# A nanobody against flagellar protein FlbD

The target is FlbD, a bacterial flagellar protein. Its binding site spans several strands and their adjoining loops, mixing hydrophobic and charged side chains.

Target sequence: MIELTRIDDSKLMLNAELIKWLEGMPRTTTITLVTENKLMVKETVTEIVRKVVDYKRLVNIYQQESNLENQVTDAIDAIKE

Starting nanobody: QVQLAESGGGLVQAGGSLRLSCAASGRTSSIVTMGWFRQAPGKERDFVAGITLLDDYIYYADSVKGRFTITRDNYKNTLYLQMDSLKPEDTAVYYCKGFTYDRRTYLVDDVWGQGTLVTVSS

A model of the two together, with the target as the first chain:
């Protein structure tokens, strides 16, 4: 999920995987969703892409931490045997 | 619903001027952006100039800066494009485009006019 600002200044959390494409203008970006619905936001194309990249990096870090926690739990359980 | 109608195209000599009009009708209060695009023969449709209506921010493509000017008349719901120092490469069909915003769904829709032909001869 990424946070964006609509043209009326309200906020939305968007599932970035629903983005079909982005069309940038100086003050607005039009987001076409895979459903063909369109949103208009104040963030630039570059800002949106950066948010998507940052989100994906965070998800990857979480997966790595979860895998480490499972390895620690498995090691503890083996000792108790 | 919103409809857009362009007018003011025609034939003009290089160095001359034209003013295009884009009249909006229907639920015009829903329009949040308007702008001009153009399509030369055999080319893709290119952005020319636009305005964000919430704050009256006006922006231009580099190729037209200093030669073209957007103005609007909110009372008539009409966007104008003043085109000065016209060049043969400005020859194209000029389209008015708007976006409408639905505050219930938070979605936008684009609307296009039918186009007006501008021919600049040398």
């Amino acid at each position: 999920m990424i946070e964006l600002t609509r043209i009326d200044d309200s906020k939305l959390m968007l599932n970035a995987e629903l983005i079909k494409w982005l069309e940038g203008m100086p003050r607005t970006t039009t987001i076409t969703l895979v459903t063909e619905n369109k949103l208009m936001v104040k963030e630039t194309v570059t800002e949106i892409v950066r948010k998507v990249v940052d989100y994906k990096r965070l998800v990857n870090i979480y997966q790595q931490e979860s895998n480490l926690e499972n390895q620690v739990t498995d090691a503890i359980d083996a000792i108790k045997e | 619903q919103v409809q857009l109608a362009e007018s003011g195209g025609g034939l003009v000599q290089a160095g001359g001027s034209l003013r295009l009009s884009c009249a909006a009708s229907g639920r015009t209060s829903s329009i949040v952006t308007m702008g001009w695009f153009r399509q030369a023969p055999g080319k893709e449709r290119d952005f020319v100039a636009g305005i964000t209506l919430l704050d009256d921010y006006i922006y231009y493509a580099d190729s037209v800066k200093g030669r073209f000017t957007i103005t609007r008349d909110n009372y008539k719901n009409t966007l104008y494009l003043q085109m000065d120092s016209l060049k043969p490469e400005d020859t194209a069909v000029y389209y008015c485009k708007g976006f409408t915003y639905d505050r219930r769904t938070y979605l936008v829709d684009d609307v296009w006019g039918q186009g007006t032909l501008v021919t600049v001869s040398s």

All structures and outcomes here are computed, and none has been tested experimentally. Numbering runs sequentially along each chain, not by an antibody scheme. FlbD residues are marked "target"; all others belong to the nanobody. Each variant is built from and compared with the parent, the best design so far.

## The hydrophobic patch

Variant 1 carries T33V, Y57E and Y101T. In the parent, T33 touches target M40, Y57 lies against target R27, and Y101 covers target I7 and D8, hydrogen-bonding to the latter. Is the variant expected to be a stronger binder or a weaker one?

Prediction: A much weaker one, with no reliable pose. Removing two aromatic rings probably strips away useful packing.

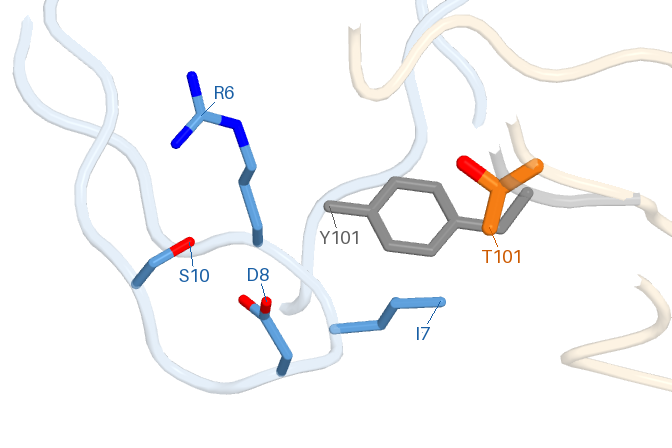
Y101T, with the old side chain gray, the new one orange, and target R6, I7, D8 and S10 blue. The close-ups each come from a single predicted structure, whose polar contacts are dashed; a bond that most other predictions lack is treated as absent in the text.

Variant 2 carries T52W, Y59W and F99L. In CDR2, T52 grazes target R27 and Y59 rests on target M25 and P26; in CDR3, F99 meets target T30 and M40. How does its modelled binding compare with the parent's?

Prediction: It binds more tightly and becomes the parent. W52 reaches target I7, R27, T28 and M40, W59 keeps the tyrosine's partners, and L99 touches target M25 and M40. Y101 loses its hydrogen bond. The large ring at 52 plausibly fills space that threonine leaves empty, though the three substitutions share the credit.

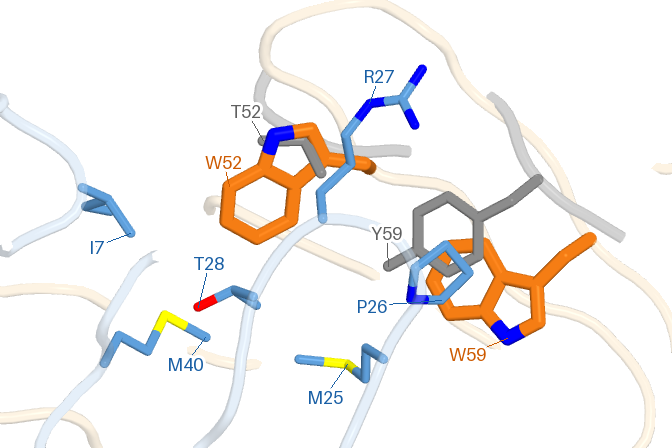
T52W and Y59W with target I7, M25, P26, R27, T28 and M40.

Variant 3 carries W59F, L99N and V108W. W59 covers target M25 and P26, and L99 touches target M25 and M40. V108 lies along target K38, L39 and M40, with a backbone hydrogen bond to that lysine. Is the variant expected to keep, gain or lose binding?

Prediction: Likely to lose a great deal, and no dependable pose emerges. Tryptophan may crowd the target strand, while asparagine puts a polar group beside methionines.

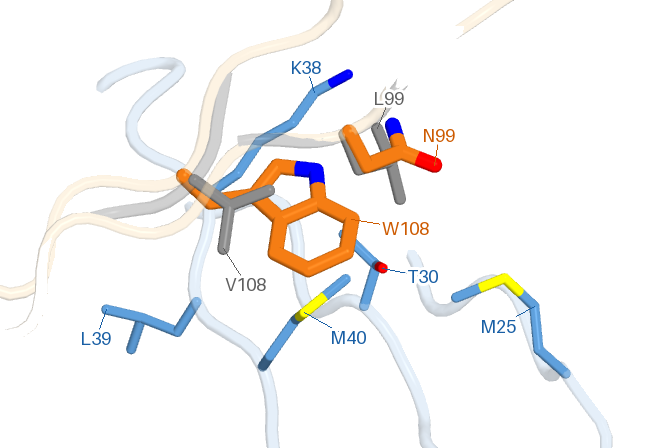
V108W and L99N laid onto the parent's pose, with target M25, T30, K38, L39 and M40.

Variant 4 carries T33Y, W52D and W59Y. T33 in CDR1 touches target M25, W52 spans target I7, R27, T28 and M40, and W59 covers target M25 and P26. What do these substitutions do to the computed interaction?

Prediction: They loosen it greatly. Y33 still meets target M25, but D52 keeps only target R27, and Y59 only target P26. Lost hydrophobic coverage is the likely cause.

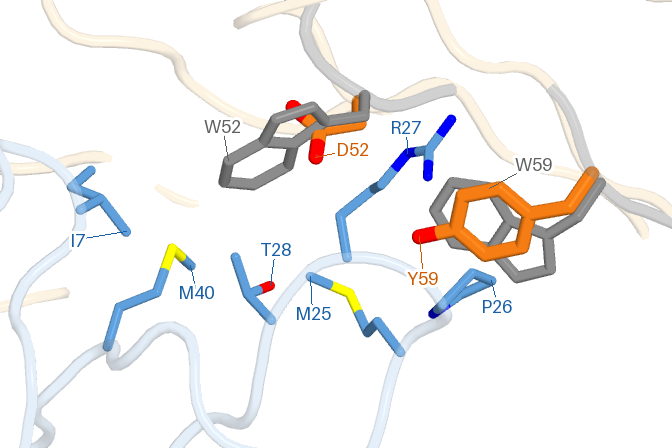
W52D and W59Y with target I7, M25, P26, R27 and M40.

## CDR3 along the target's strands

Variant 5 carries W52F, Y106L and V108F. W52 bridges target I7, R27, T28 and M40, Y106 leans on target R6, and V108 follows target K38 to M40. Should this set go into affinity maturation?

Prediction: No; it seems to undermine binding severely, leaving the nanobody's placement uncertain. As in variant 3, a ring at 108 may be too bulky, though the other substitutions could contribute.

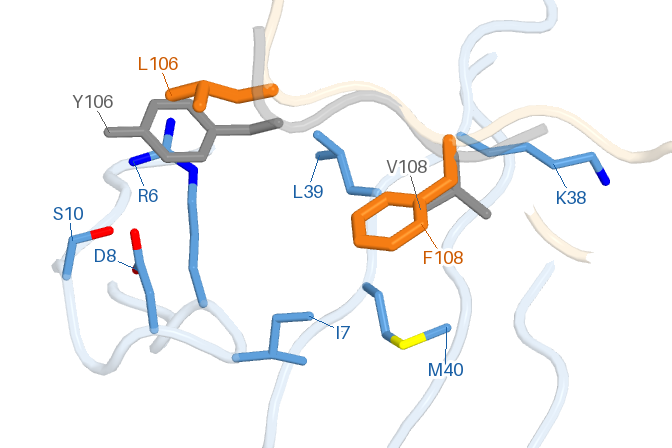
V108F and Y106L with target R6, D8, K38, L39 and M40.

Variant 6 carries W59Y and Y106L. W59 rests on target M25 and P26, and Y106 on target R6. Which better describes the modelled variant, stronger or weaker than the parent?

Prediction: Much weaker. Both new residues keep those partners, L99 leaves target M25, and Y101 regains its hydrogen bond to target D8. These small shifts do not explain so large a drop.

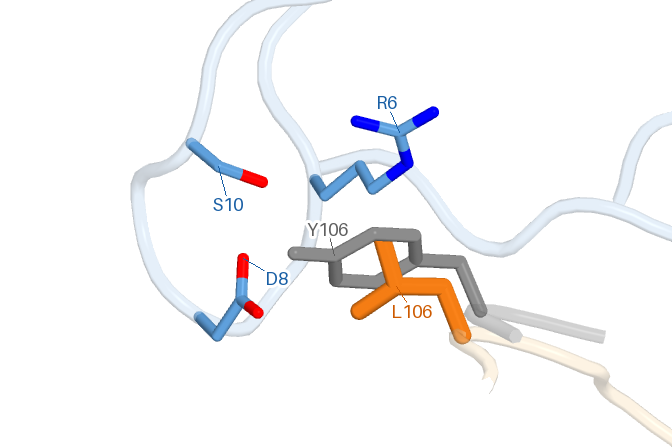
Y106L with target R6, D8 and S10.

Variant 7 carries L99Q, L107I and D110A, all in CDR3. L99 touches target M25 and M40, L107 meets target N37, and D110 forms a salt bridge with target K38. How is it expected to bind?

Prediction: More weakly than the parent. Q99 keeps target M40 and hydrogen-bonds to target T30, but I107 and A110 make no lasting contact. The new hydrogen bond apparently cannot repay the lost packing and charge pair.

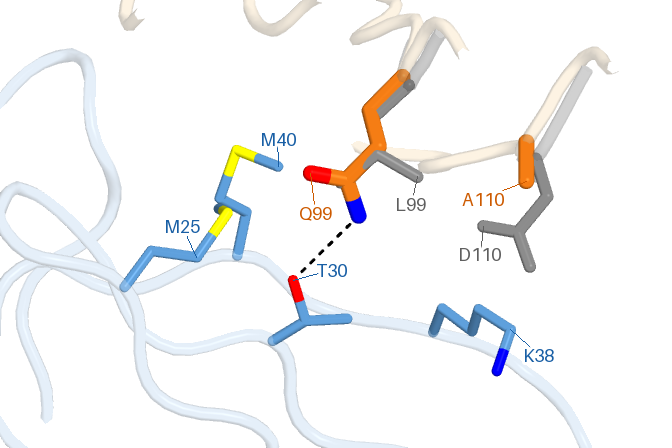
L99Q and D110A with target M25, T30, K38 and M40.

Variant 8 carries W52D, L99V and L107H. W52 contacts target I7, R27, T28 and M40, L99 meets target M25 and M40, and L107 touches target N37. Is binding expected to hold, rise or fall?

Prediction: Likely to fall sharply. D52 retains only target R27, V99 only target M40, and H107 has no steady partner. V108 also loses its backbone hydrogen bond. Smaller residues at 52 and 99 probably leave the patch underfilled.

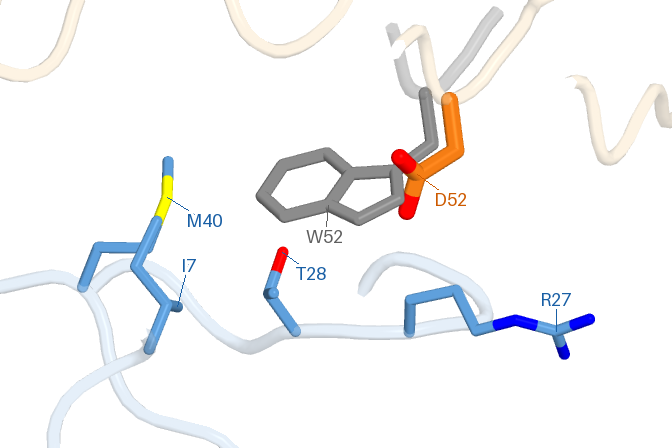
W52D with target I7, R27, T28 and M40.

## The target's loops and neighboring side chains

Variant 9 carries V32F, D55R and Y57I. V32 in CDR1 touches target M40; in CDR2, D55 pairs with target R27 and Y57 lies on target P26 and R27. What happens to the modelled interaction?

Prediction: It loosens drastically, with no trustworthy pose. Arginine at 55 would turn a salt bridge into repulsion, and phenylalanine may not fit at 32.

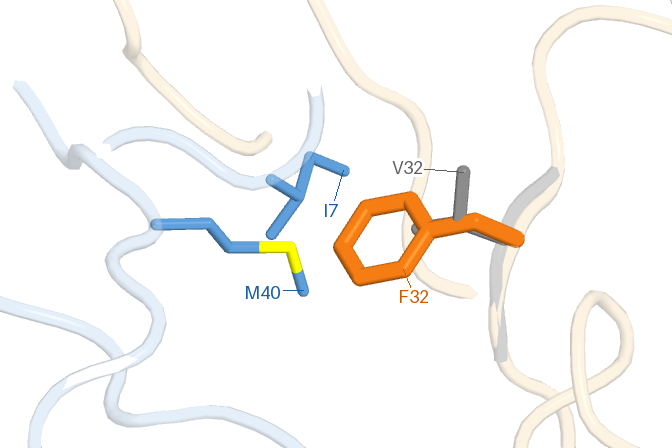
V32F laid onto the parent's pose, with target I7 and M40.

Variant 10 carries L99N, Y101W and Y106M. L99 contacts target M25 and M40, Y101 target I7, and Y106 target R6. Do these substitutions belong in affinity maturation?

Prediction: No; they seem to weaken binding. W101 touches target I7 and D8, and M106 stays on target R6, but N99 loses target M25. A short polar side chain may suit the methionine surface poorly.

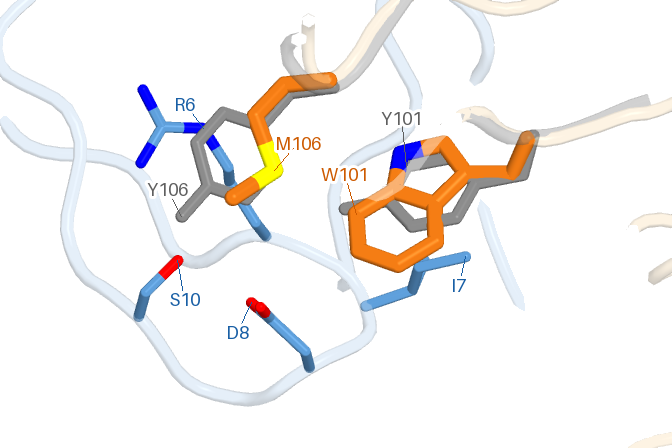
Y106M and Y101W with target R6, I7, D8 and S10.

Variant 11 carries Y106I, L107V and D110Y. Y106 rests on target R6, L107 touches target N37, and D110 pairs with target K38. Is the computed result a stronger binder or a weaker one?

Prediction: A far weaker one that cannot be placed reliably. Tyrosine cannot supply the salt bridge, and adjacent beta-branched residues may distort CDR3.

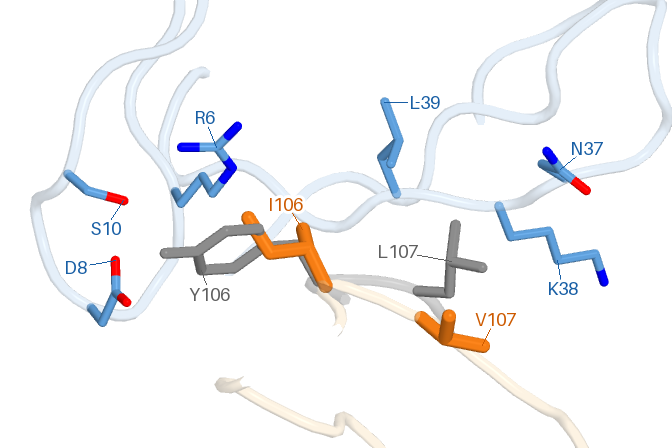
Y106I and L107V laid onto the parent's pose, with target R6, D8, N37 and K38.

Variant 12 carries W59R, L99E and Y106A. W59 covers target M25 and P26, L99 meets target M25 and M40, and Y106 touches target R6. How does its modelled binding compare with the parent's?

Prediction: It binds far more weakly. R59 keeps only target P26, and E99 just brushes target M40. CDR3 gains hydrogen bonds, including one between the backbones of A106 and target M40, but V108 stops packing against target K38 and L39. Charges on the hydrophobic patch probably cost more than the rearrangement returns.

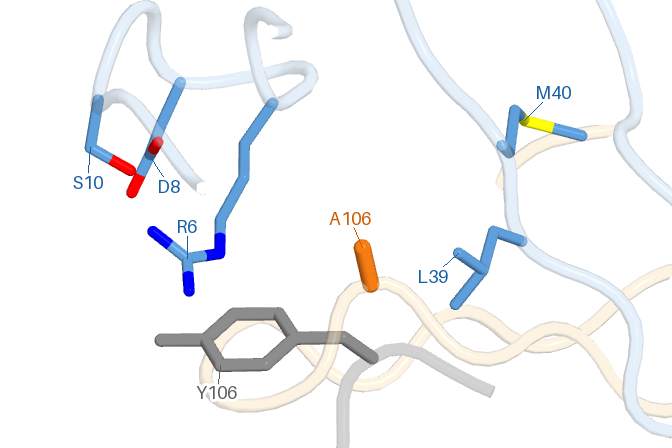
Y106A with target R6, D8, S10, L39 and M40.

Variant 13 carries V32M and Y106F. V32 touches target M40, and Y106 lies against target R6. Is it expected to keep, gain or lose binding?

Prediction: Likely to lose binding. M32 meets target I7 instead, F106 stays on target R6, and D55 no longer packs against target R27. The longer residue at 32 may disturb its neighbors, or position 106 may prefer a polar tip; the contacts do not settle which.

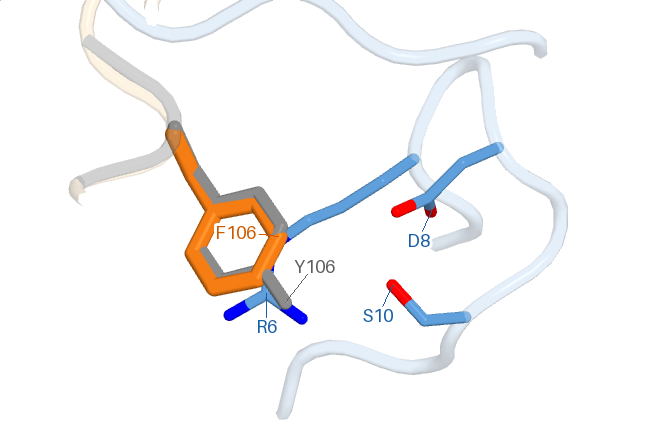
Y106F with target R6, D8 and S10.

Variant 14 carries T33D and W59Y. Both parent residues touch target M25, and W59 also covers target P26. What does this pair do to the computed interaction?

Prediction: It loosens it. D33 remains against target M25, while Y59 reaches only target P26. A charge beside methionine and a smaller ring could each be responsible.

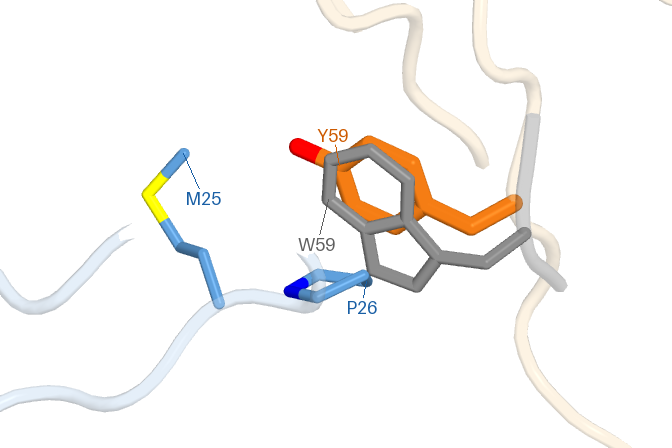
W59Y with target M25 and P26.

Variant 15 carries L99M and Y106K. L99 contacts target M25 and M40, and Y106 leans on target R6. Should this pair go into affinity maturation?

Prediction: Yes; it seems to boost binding, and the variant becomes the parent. M99 meets target T30 and M40. K106 keeps target R6 and adds a salt bridge to target D8, to which Y101 again hydrogen-bonds. Some contacts go, including V108's backbone hydrogen bond. Lysine plausibly offers both packing and a complementary charge, and methionine a flexible hydrophobic fit, but neither is tested alone.

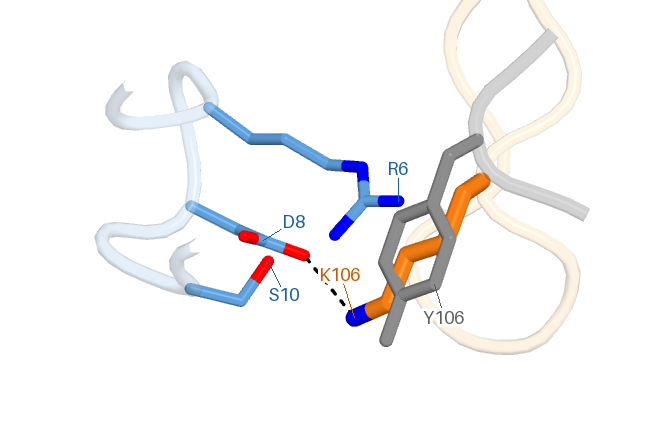
Y106K with target R6, D8 and S10.

## CDR2 and the charged rim

Variant 16 carries W52K, Y57F and W59Y. W52 spans target I7, R27, T28 and M40, while Y57 and W59 together cover target M25 to R27. Is it expected to be stronger or weaker than the parent?

Prediction: Much weaker, without a credible pose. Losing both tryptophans probably removes much of CDR2's packing, and K52 would bring a positive charge near target R27.

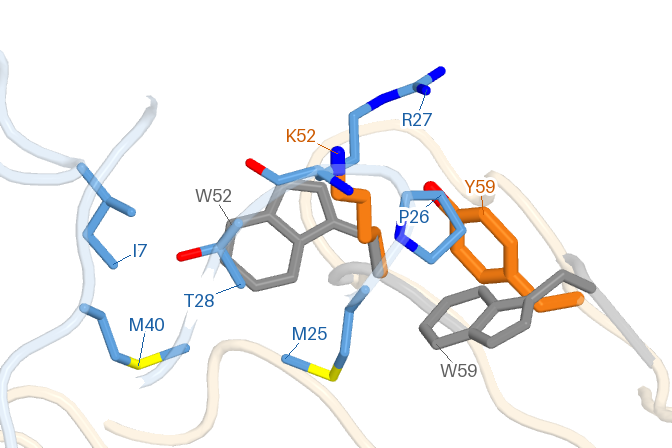
W52K and W59Y laid onto the parent's pose, with target I7, M25, P26, R27 and M40.

Variant 17 carries D55W, V108Y and D110E. D55 pairs with target R27, D110 with target K38, and V108 lies along target K38 to M40. How is it expected to bind?

Prediction: Far more weakly than the parent, and its position is unresolved. Glutamate preserves the charge at 110, so likelier causes are the missing acid at 55 and another bulky ring at 108.

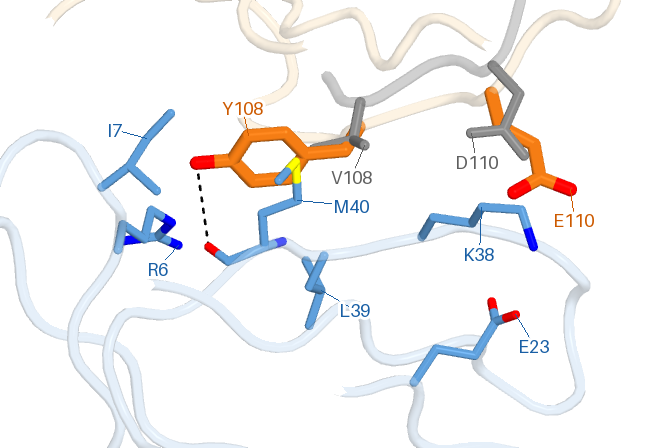
V108Y and D110E with target R6, I7, E23, K38, L39 and M40.

Variant 18 carries D55G, Y101H and R103E. D55 pairs with target R27. Y101 touches target I7 and hydrogen-bonds to target D8, which R103 only skims. Is binding expected to hold, rise or fall?

Prediction: Likely to fall steeply. G55 has no stable contact, H101 keeps only target I7, and E103 sits near the like-charged target D8. Poorer electrostatics at both target loops probably outweigh the return of V108's backbone hydrogen bond.

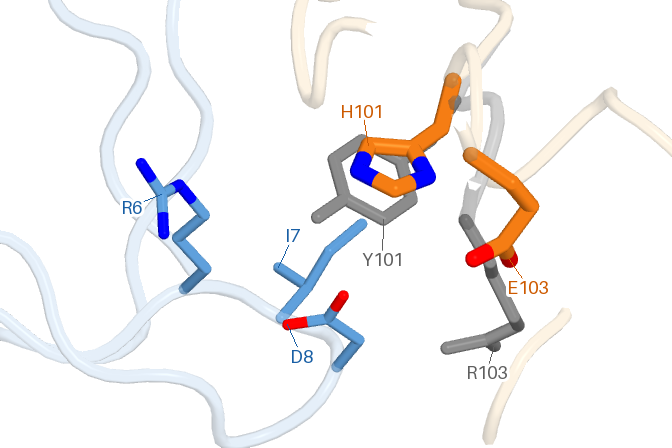
Y101H and R103E with target R6, I7 and D8.

Variant 19 carries Y57V and D110I. Y57 rests on target P26 and R27, and D110 forms its salt bridge with target K38. What happens to the modelled interaction?

Prediction: It loosens. Both new residues touch the same partners, but the salt bridge is gone. That loss may explain the decline, as may valine's smaller surface.

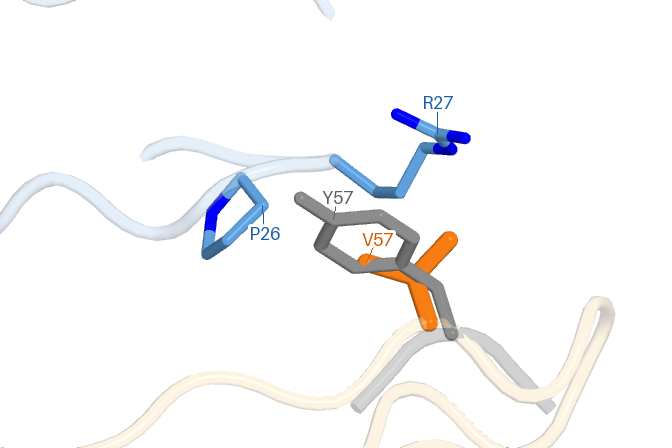
Y57V with target P26 and R27.

## The whole interface

The best design is variant 15, which differs from the start by T52W, Y59W, F99M and Y106K. It is predicted to bind better than the start, with a confidently modelled interface.

Final sequence: QVQLAESGGGLVQAGGSLRLSCAASGRTSSIVTMGWFRQAPGKERDFVAGIWLLDDYIWYADSVKGRFTITRDNYKNTLYLQMDSLKPEDTAVYYCKGMTYDRRTKLVDDVWGQGTLVTVSS

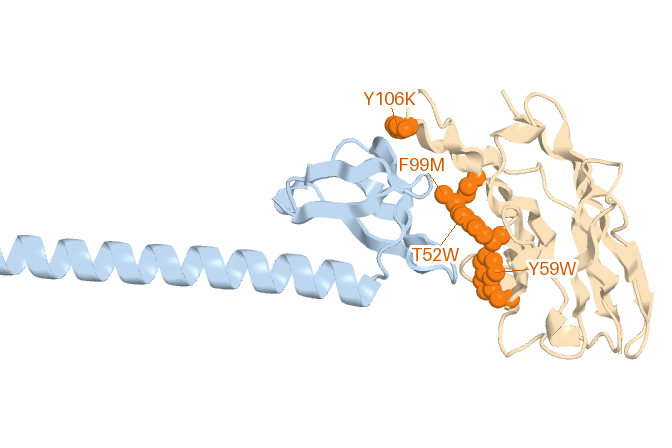
The final complex, with the target pale blue, the nanobody pale orange, and side chains that differ from the start as orange spheres.

The predictions favor broad hydrophobic coverage of target I7, M25, P26 and M40. Tryptophans at 52 and 59 supply large rings, supported by Y57 and Y101, a flexible nonpolar methionine at 99, and compact valines at 32 and 108. Around this center they favor complementary charges: D55 for target R27, K106 for target D8, and D110 for target K38.

Because every variant changes several positions, each preference is an inference. With that caution, the predictions argue against shrinking the tryptophans, putting polar or charged residues at 99, enlarging 32 or 108, removing the acids at 55 and 110, or bringing a negative charge near target D8.